Mutating a nanobody against an Acinetobacter DUF7710 protein

The target is a DUF7710 domain-containing protein from Acinetobacter: MNKNVYIFQGERAIFSSAVFSNIVQATEWIEKNNLSGILTEYILDYPVYDWAVDQGYFKPKSEIDCSSQFIGRFSSAYQKHWHYIDGKIEQE

The starting nanobody, numbered sequentially like the target: DVQLVESGGGLVNPGGSLRLSCAASGRTSHIYAVGWFRQAPGKEREFVVAIDLGGNTYDAVSLEGRFTISRDNAKNTVYLQINSLRPEDTAVYYCASASQGVGDYYDDEDYYDYWGQGTLVTVSS

Backbone model:
Amino acid sequence: MNKNVYIFQGERAIFSSAVFSNIVQATEWIEKNNLSGILTEYILDYPVYDWAVDQGYFKPKSEIDCSSQFIGRFSSAYQKHWHYIDGKIEQE
Amino acid sequence: DVQLVESGGGLVNPGGSLRLSCAASGRTSHIYAVGWFRQAPGKEREFVVAIDLGGNTYDAVSLEGRFTISRDNAKNTVYLQINSLRPEDTAVYYCASASQGVGDYYDDEDYYDYWGQGTLVTVSS
């Protein structure tokens, strides 16, 4: 049974700057510091590519779709995520 | 589901400029990237440019920087600025959205889940 974690990637940052096990703590930290970026939910120990394939969100069709470069760079908008601008969630 | 509607096409003189819009509605939280494709009469549809959630852009080879993509998240709209228009730019321009981040493979139509109806750009002589 896997736990959810929440990872914040600041606007224009190369690395994520925070990992939280609790979304309330993540939200409070972002708001307190007026941060801009994307907070994304991940399932601990469950790679996004594997998750997307298992859920049917992505259906590999070629050797490229199963290649190491593709898998390692894969991400999905089906992950829950929240856009922040100056500490506030962007509406629409 | 995501709905995409292009607008801004029309008749333009050579050397002119045009800005196309791609307005998104529906489940817009499932949009990872938006790409522009074009199809000239009698030719296969070809990739022009794409932009992802991080603001990274992916340009087709040989467009010489004449095509600029941008995004307005508040309006759920992506723009394509076309400068120095040439007769060979005459085409139906389509926007499309992808739900997955696929690295550099945004030039492949197969990774796009939803498509607009297209808007015609005509460059006269």

All structures and binding outcomes here are computed predictions, not measurements.

1. The first candidate carries Gly101Glu in CDR3, and its predicted affinity is much lower. Glu101 keeps the glycine's backbone hydrogen bond with target Ser75 and adds contact with Phe74 and Ser75. Binder Asp110 gains a hydrogen bond to target Lys61, but binder Val102 loses target Phe70. A long, charged side chain may fit poorly where the two backbones meet.

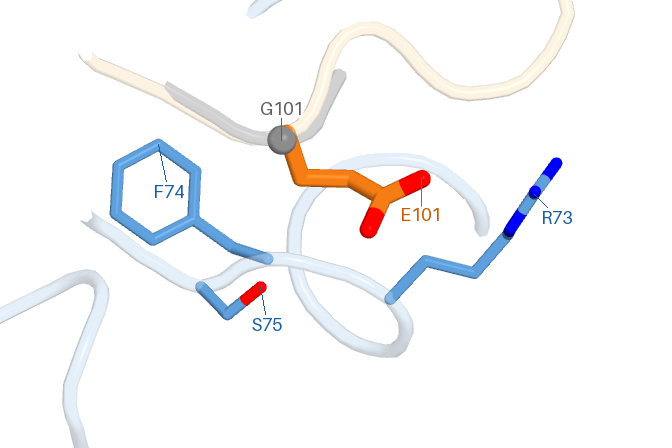
Gly101Glu beside target Arg73, Phe74 and Ser75, with the old side chain in gray, the new one in orange and target residues in blue. Here and below, any dashes link polar atoms that lie close in one sampled model; the text goes by what most predictions agree on, which may be fewer bonds.

2. With Gly54Tyr in CDR2, computed binding goes up. The glycine has no consistent contact, whereas the tyrosine lies against Gln9 and Ile38 in the target's strands. Its broad ring probably covers surface that was previously unused. This candidate becomes the parent sequence, the best so far and the base for further mutations.

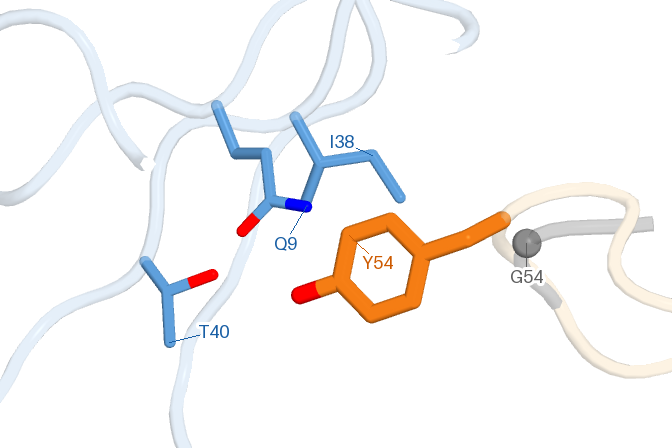
Gly54Tyr with target Gln9, Ile38 and Thr40.

3. Ser99Val and Gly101Gln, both in CDR3, come out behind in the prediction. Val99 preserves the serine's backbone hydrogen bond with target Ala77 and its contact with Tyr78. Gln101 adds a hydrogen bond and packing at target Ser75, while binder Tyr32 loses target Ala77. Crowding at binder position 101 is plausible, although either mutation could be responsible.

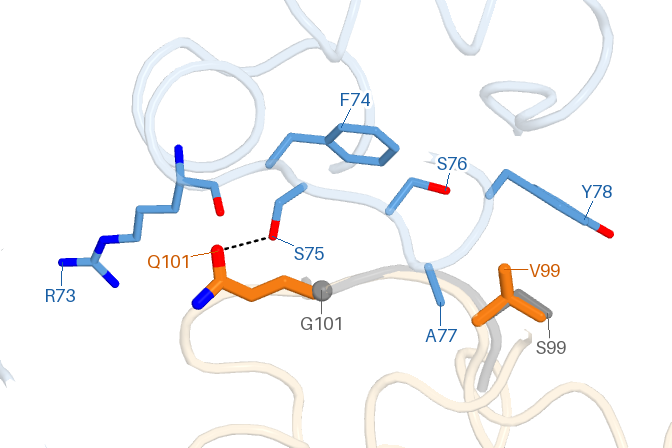
Gly101Gln and Ser99Val along the target stretch from Arg73 to Tyr78.

4. The CDR3 pair Gly101Ser and Tyr105Ser makes the modelled interaction much weaker. Ser101 adds hydrogen bonds to the target backbone at Arg73 and Ser75, but Ser105 gives up the tyrosine's contacts with target Ile64 and Phe70. Binder Val102 also loses Phe70, and binder Tyr32 its hydrogen bond to Ser75. The new polar contacts apparently cannot offset these losses.

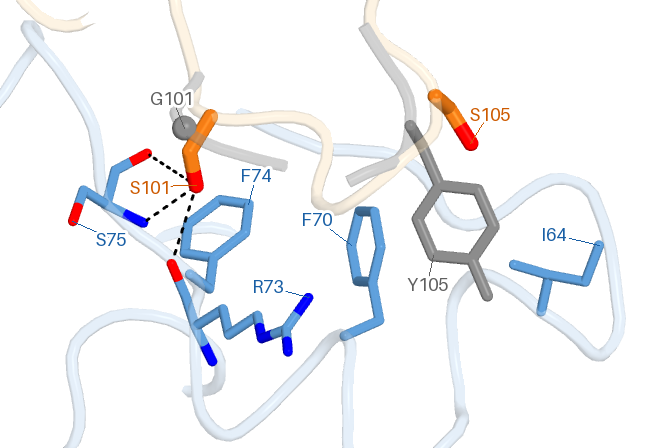
Gly101Ser and Tyr105Ser with target Ile64, Phe70, Arg73, Phe74 and Ser75.

5. Ser29Asp in CDR1 leaves predicted affinity about the same. The serine's backbone hydrogen bonds to target His81, whereas the aspartate only grazes Ala77 and His81. That bond therefore seems to contribute little, and the parent sequence keeps its serine.

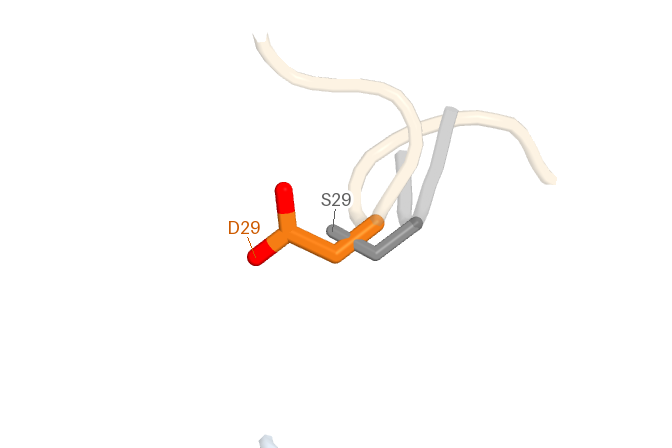
Ser29Asp, with no target residue near enough to be drawn.

6. Combining Tyr58Gln in CDR2 with Gln100Asn in CDR3 makes little difference in silico. Binder position 58 has no lasting contact in either form. Asn100 retains the hydrogen bonds to target Ser76 and the Tyr57 backbone, and still meets Phe74, but no longer packs against Phe58 or Ser76. Binder Leu53 also loses target Ile38. The shorter amide appears to do enough of the same job.

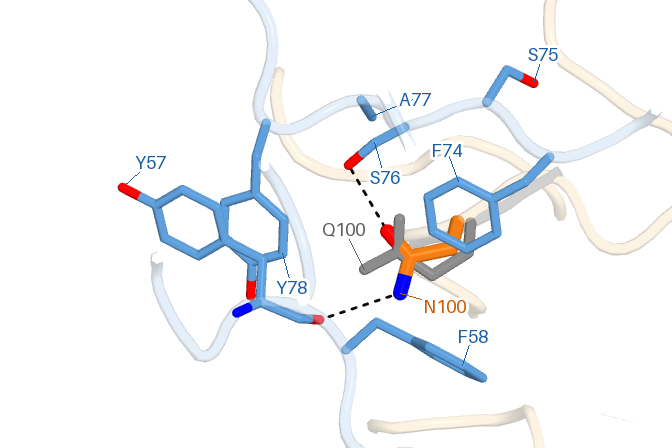
Gln100Asn among target Tyr57, Phe58 and Phe74 through Tyr78.

7. Computed binding holds roughly steady with Ser29Lys and Gln100Phe. Lys29 only brushes target Ala77 and His81. Phe100 trades the glutamine's hydrogen bonds for a place among target Phe58, Phe70 and Phe74, and binder Val102 gains Phe74. Meanwhile, binder Tyr105 loses target Ile64 and Phe70, and binder Tyr111 its hydrogen bond to target Asp65. Aromatic packing may roughly balance what is lost.

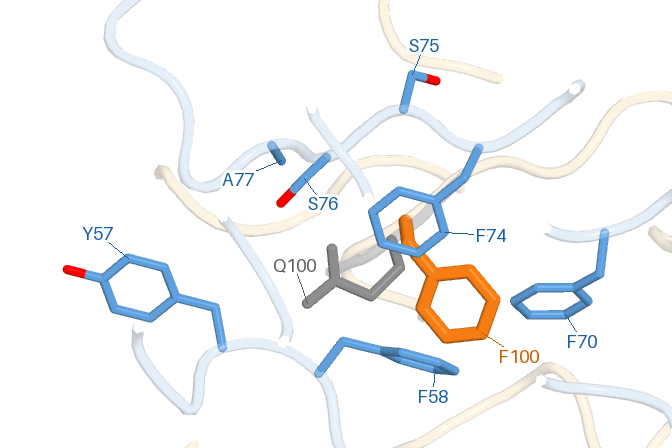
Gln100Phe with target Tyr57, Phe58, Phe70 and Phe74 through Ala77.

8. A candidate with Tyr54Thr in CDR2 and Gly103Asn in CDR3 underperforms badly in silico. Thr54 still reaches target Ile38 but loses Gln9, and Asn103, like the glycine, scarcely meets target Arg73. Binder Tyr32 loses its hydrogen bond to target Ser75 and its contacts with Ser76 and Ala77. Removing the ring likely costs something, but losing a flexible loop glycine could matter too.

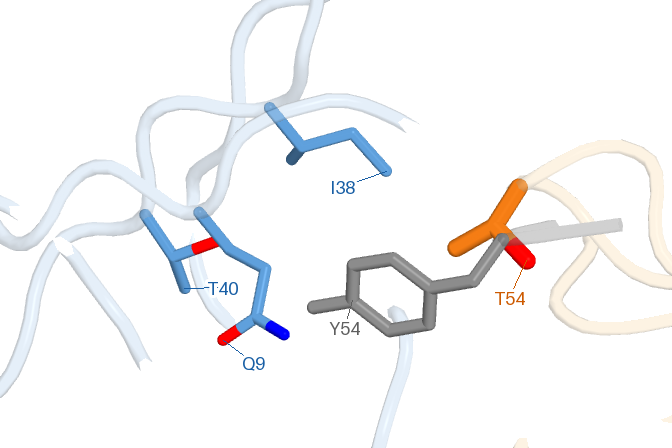
Tyr54Thr with target Gln9, Ile38 and Thr40.

9. Ser29Tyr comes out level with the parent sequence in the prediction. The hydrogen bond to target His81 survives, as it comes from the binder's backbone, and the ring finds no steady partner. Extra size seems of little use without a surface to cover.

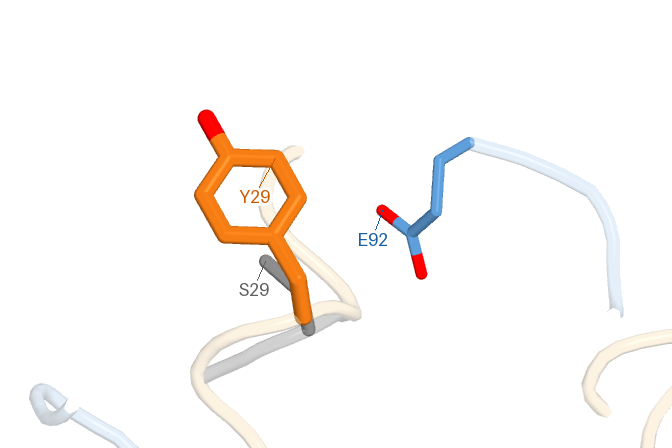
Ser29Tyr with target Glu92.

10. Predicted affinity is higher with His30Ile in CDR1 and Leu53Trp in CDR2. Ile30 rests against target Tyr78, as the histidine did. Where the leucine meets only target Ile38, Trp53 also spans Ala77, His81 and His83, although binder Tyr32 loses target Ser76. The broad indole ring offers a likely explanation, but neither mutation is tested alone. Both enter the parent sequence.

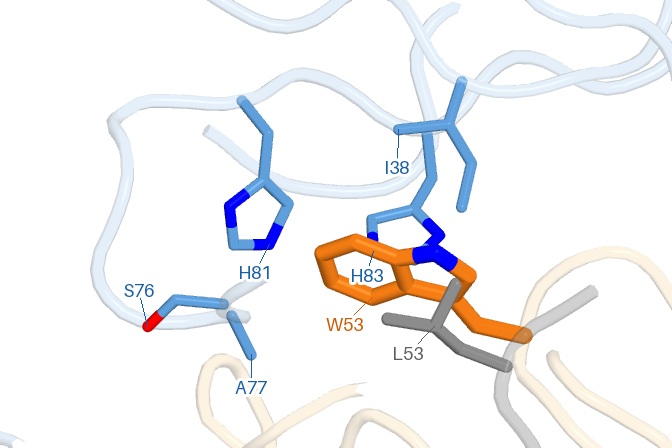
Leu53Trp with target Ile38, Ser76, Ala77, His81 and His83.

11. After Asp110Glu in CDR3, the modelled interaction is essentially unchanged. Neither residue holds a steady contact with the target, so lengthening the side chain while keeping its charge seems to offer nothing. The aspartate stays.

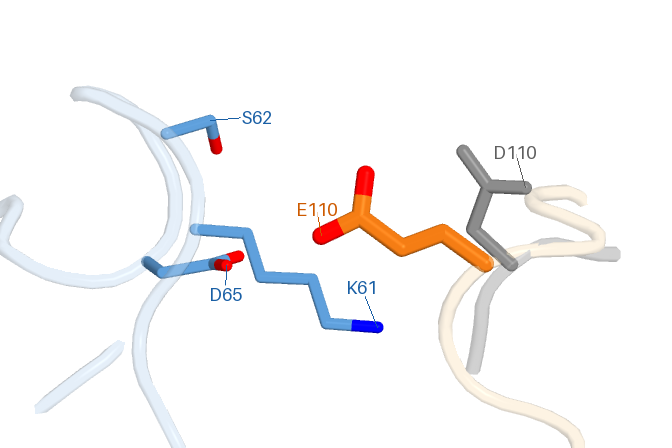
Asp110Glu with target Lys61, Ser62 and Asp65.

12. Ser29Phe together with Ile30Ser in CDR1 sends computed binding sharply down. Phe29 keeps the backbone hydrogen bond to target His81, and Ser30 still touches Tyr78, while binder Tyr32 loses target Ala77. These small changes do not explain so large a drop. Since binder position 29 tolerates tyrosine, one possibility is that a small polar residue at 30 covers Tyr78 poorly.

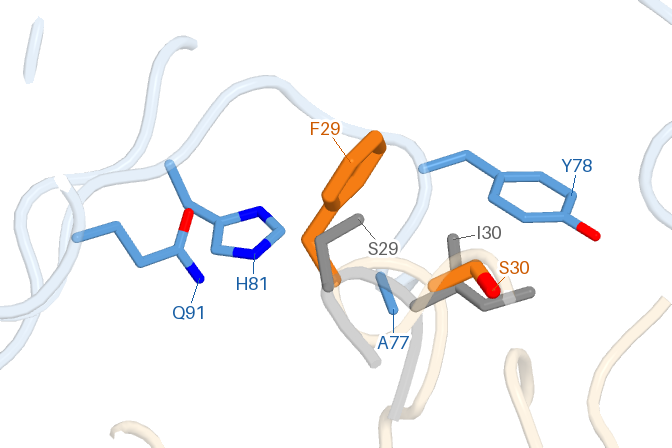
Ile30Ser and Ser29Phe with target Ala77, Tyr78, His81 and Gln91.

13. The CDR1 mutations Thr28Asp and Tyr32Trp give a lower predicted affinity. Binder position 28 stays out of steady contact. Trp32 still leans on target Ser75 but loses the tyrosine's hydrogen bond to it and the contact with Ala77. Tyrosine's size and hydroxyl may suit this loop better, though an effect of the added charge cannot be excluded.

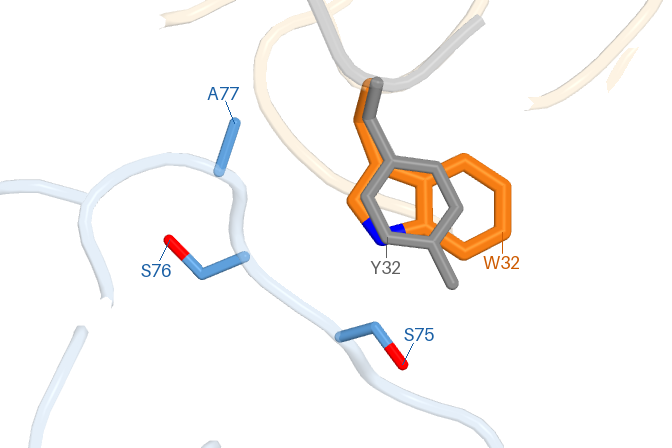
Tyr32Trp with target Ser75, Ser76 and Ala77.

14. Asn56Leu in CDR2 outperforms the parent sequence in silico. The asparagine hydrogen bonds to the backbone of target Ala13, while the leucine nestles against Arg12, Ala13 and Ile14. Binder Tyr32 also regains target Ser76. Covering the nonpolar parts of this target loop appears to be worth more than the hydrogen bond, and Leu56 is carried forward.

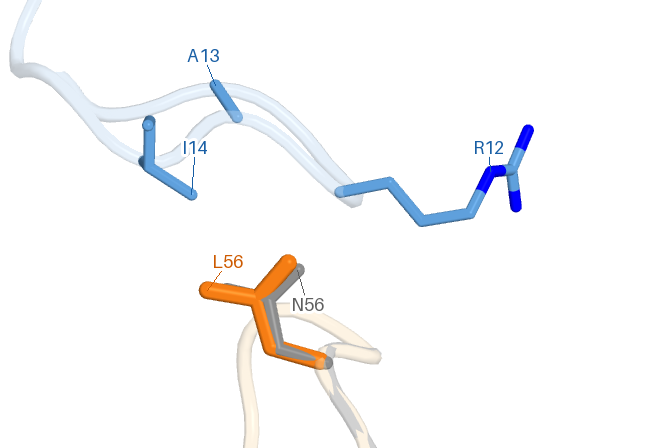
Asn56Leu with target Arg12, Ala13 and Ile14.

15. With Tyr54Lys in CDR2 and Asp104Arg in CDR3, the candidate falls far behind in the prediction. Lys54 loses the tyrosine's contacts with target Gln9 and Ile38, along with a backbone hydrogen bond to Arg12. Arg104 loses the aspartate's salt bridge to target Arg73, which it may now repel. Binder Trp53 also lets go of target Ala77 and His81, and binder Leu56 of Arg12. With two regions disturbed, the cost cannot be assigned to either mutation.

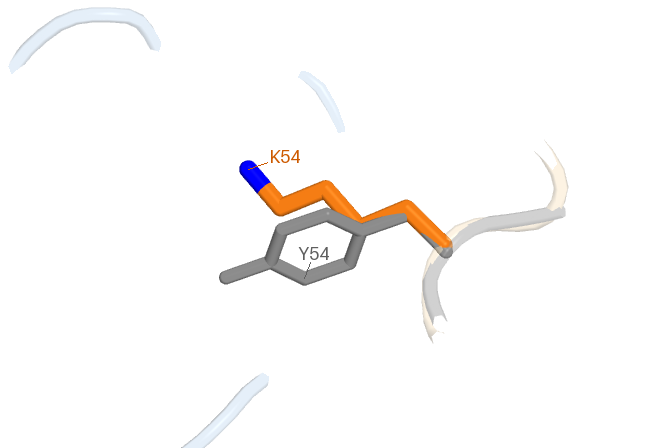
Tyr54Lys, with the old binder laid onto the new pose and no target residue close enough to draw.

16. The modelled interaction gets weaker with Trp53His in CDR2 and Ser99Tyr in CDR3. His53 keeps target Ile38 and His83 but loses Ala77 and His81. Tyr99 makes the same contacts as the serine, with target Ala77 and Tyr78, and binder Tyr111 loses target Phe58. The smaller ring at 53 may cover too little, or the added bulk at 99 may disturb CDR3.

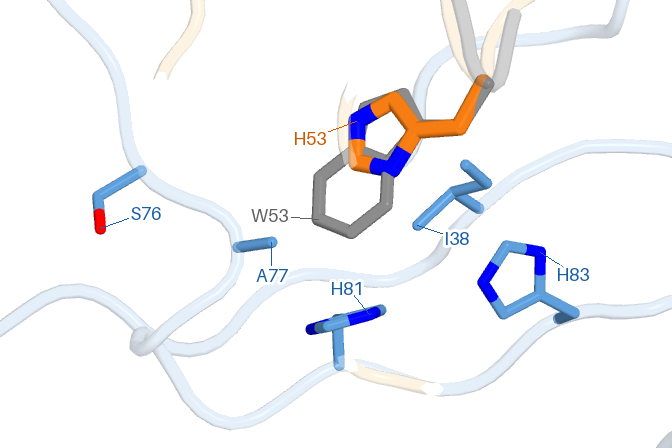
Trp53His with target Ile38, Ser76, Ala77, His81 and His83.

17. Ser29Gln has no clear effect on computed binding. The backbone hydrogen bond to target His81 persists, and binder Tyr32 loses its contact with target Ser76. Once again this side chain seems to matter little, and the parent sequence is retained.

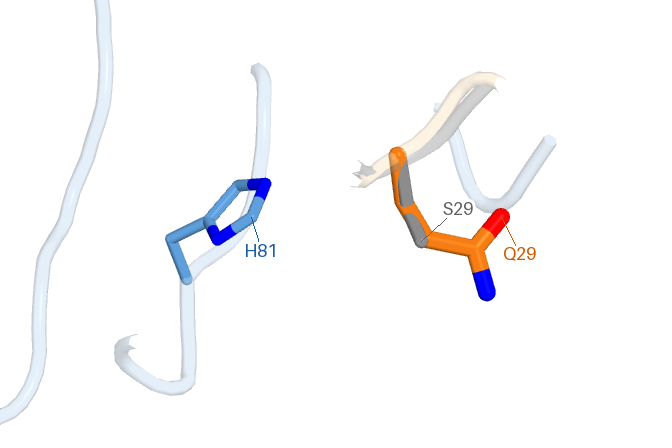
Ser29Gln with target His81.

The best design overall is candidate 14, which carries His30Ile, Leu53Trp, Gly54Tyr and Asn56Leu. Its interface is modelled with confidence, and its predicted affinity is much higher than that of the starting nanobody.

Its sequence is: DVQLVESGGGLVNPGGSLRLSCAASGRTSIIYAVGWFRQAPGKEREFVVAIDWYGLTYDAVSLEGRFTISRDNAKNTVYLQINSLRPEDTAVYYCASASQGVGDYYDDEDYYDYWGQGTLVTVSS

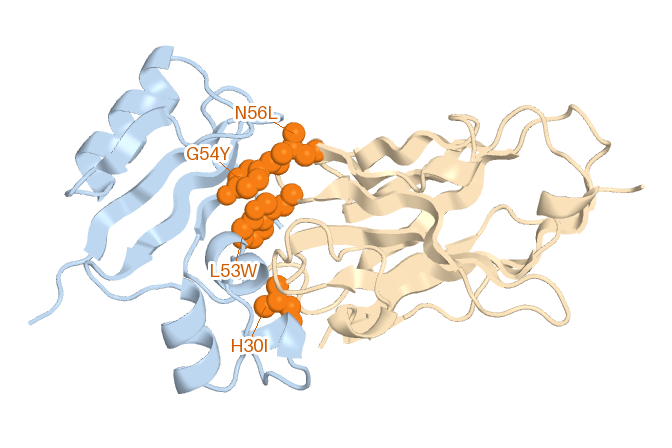
The final complex, with the target in pale blue, the binder in pale orange and side chains that differ from the start as orange spheres.

Against this target, the predictions favor aromatic and hydrophobic side chains in CDR2: Tyr54 against target Gln9 and Ile38, Leu56 along target Arg12 to Ile14, and Trp53 across target Ile38, Ala77, His81 and His83. The first two are supported by single mutations, while Trp53 arrives with Ile30, which meets target Tyr78. In the final model, the framework also contributes, with Arg71 forming a salt bridge to target Glu11 and Asn73 touching target Ile85.

Elsewhere, the predictions favor keeping the starting residues. Binder Ser99 and Gly101 pair backbone to backbone with target Ala77 and Ser75, and binder Tyr32 hydrogen bonds to Ser75. Binder Val102, Tyr105 and Tyr111 gather around target Phe70, while the acidic Asp104 pairs with target Arg73. Binder position 100 appears to accept an amide or an aromatic ring, and changes confined to 29 or 110 bring no predicted gain.

The clearest thing to avoid is replacing binder Gly101, since every candidate that does so has lower predicted affinity. The predictions also disfavor smaller side chains at binder positions 30, 53, 54 and 105, larger ones at 32, 99 and 103, and positive charge at 54 or 104, although those lessons come from paired mutations and are less certain.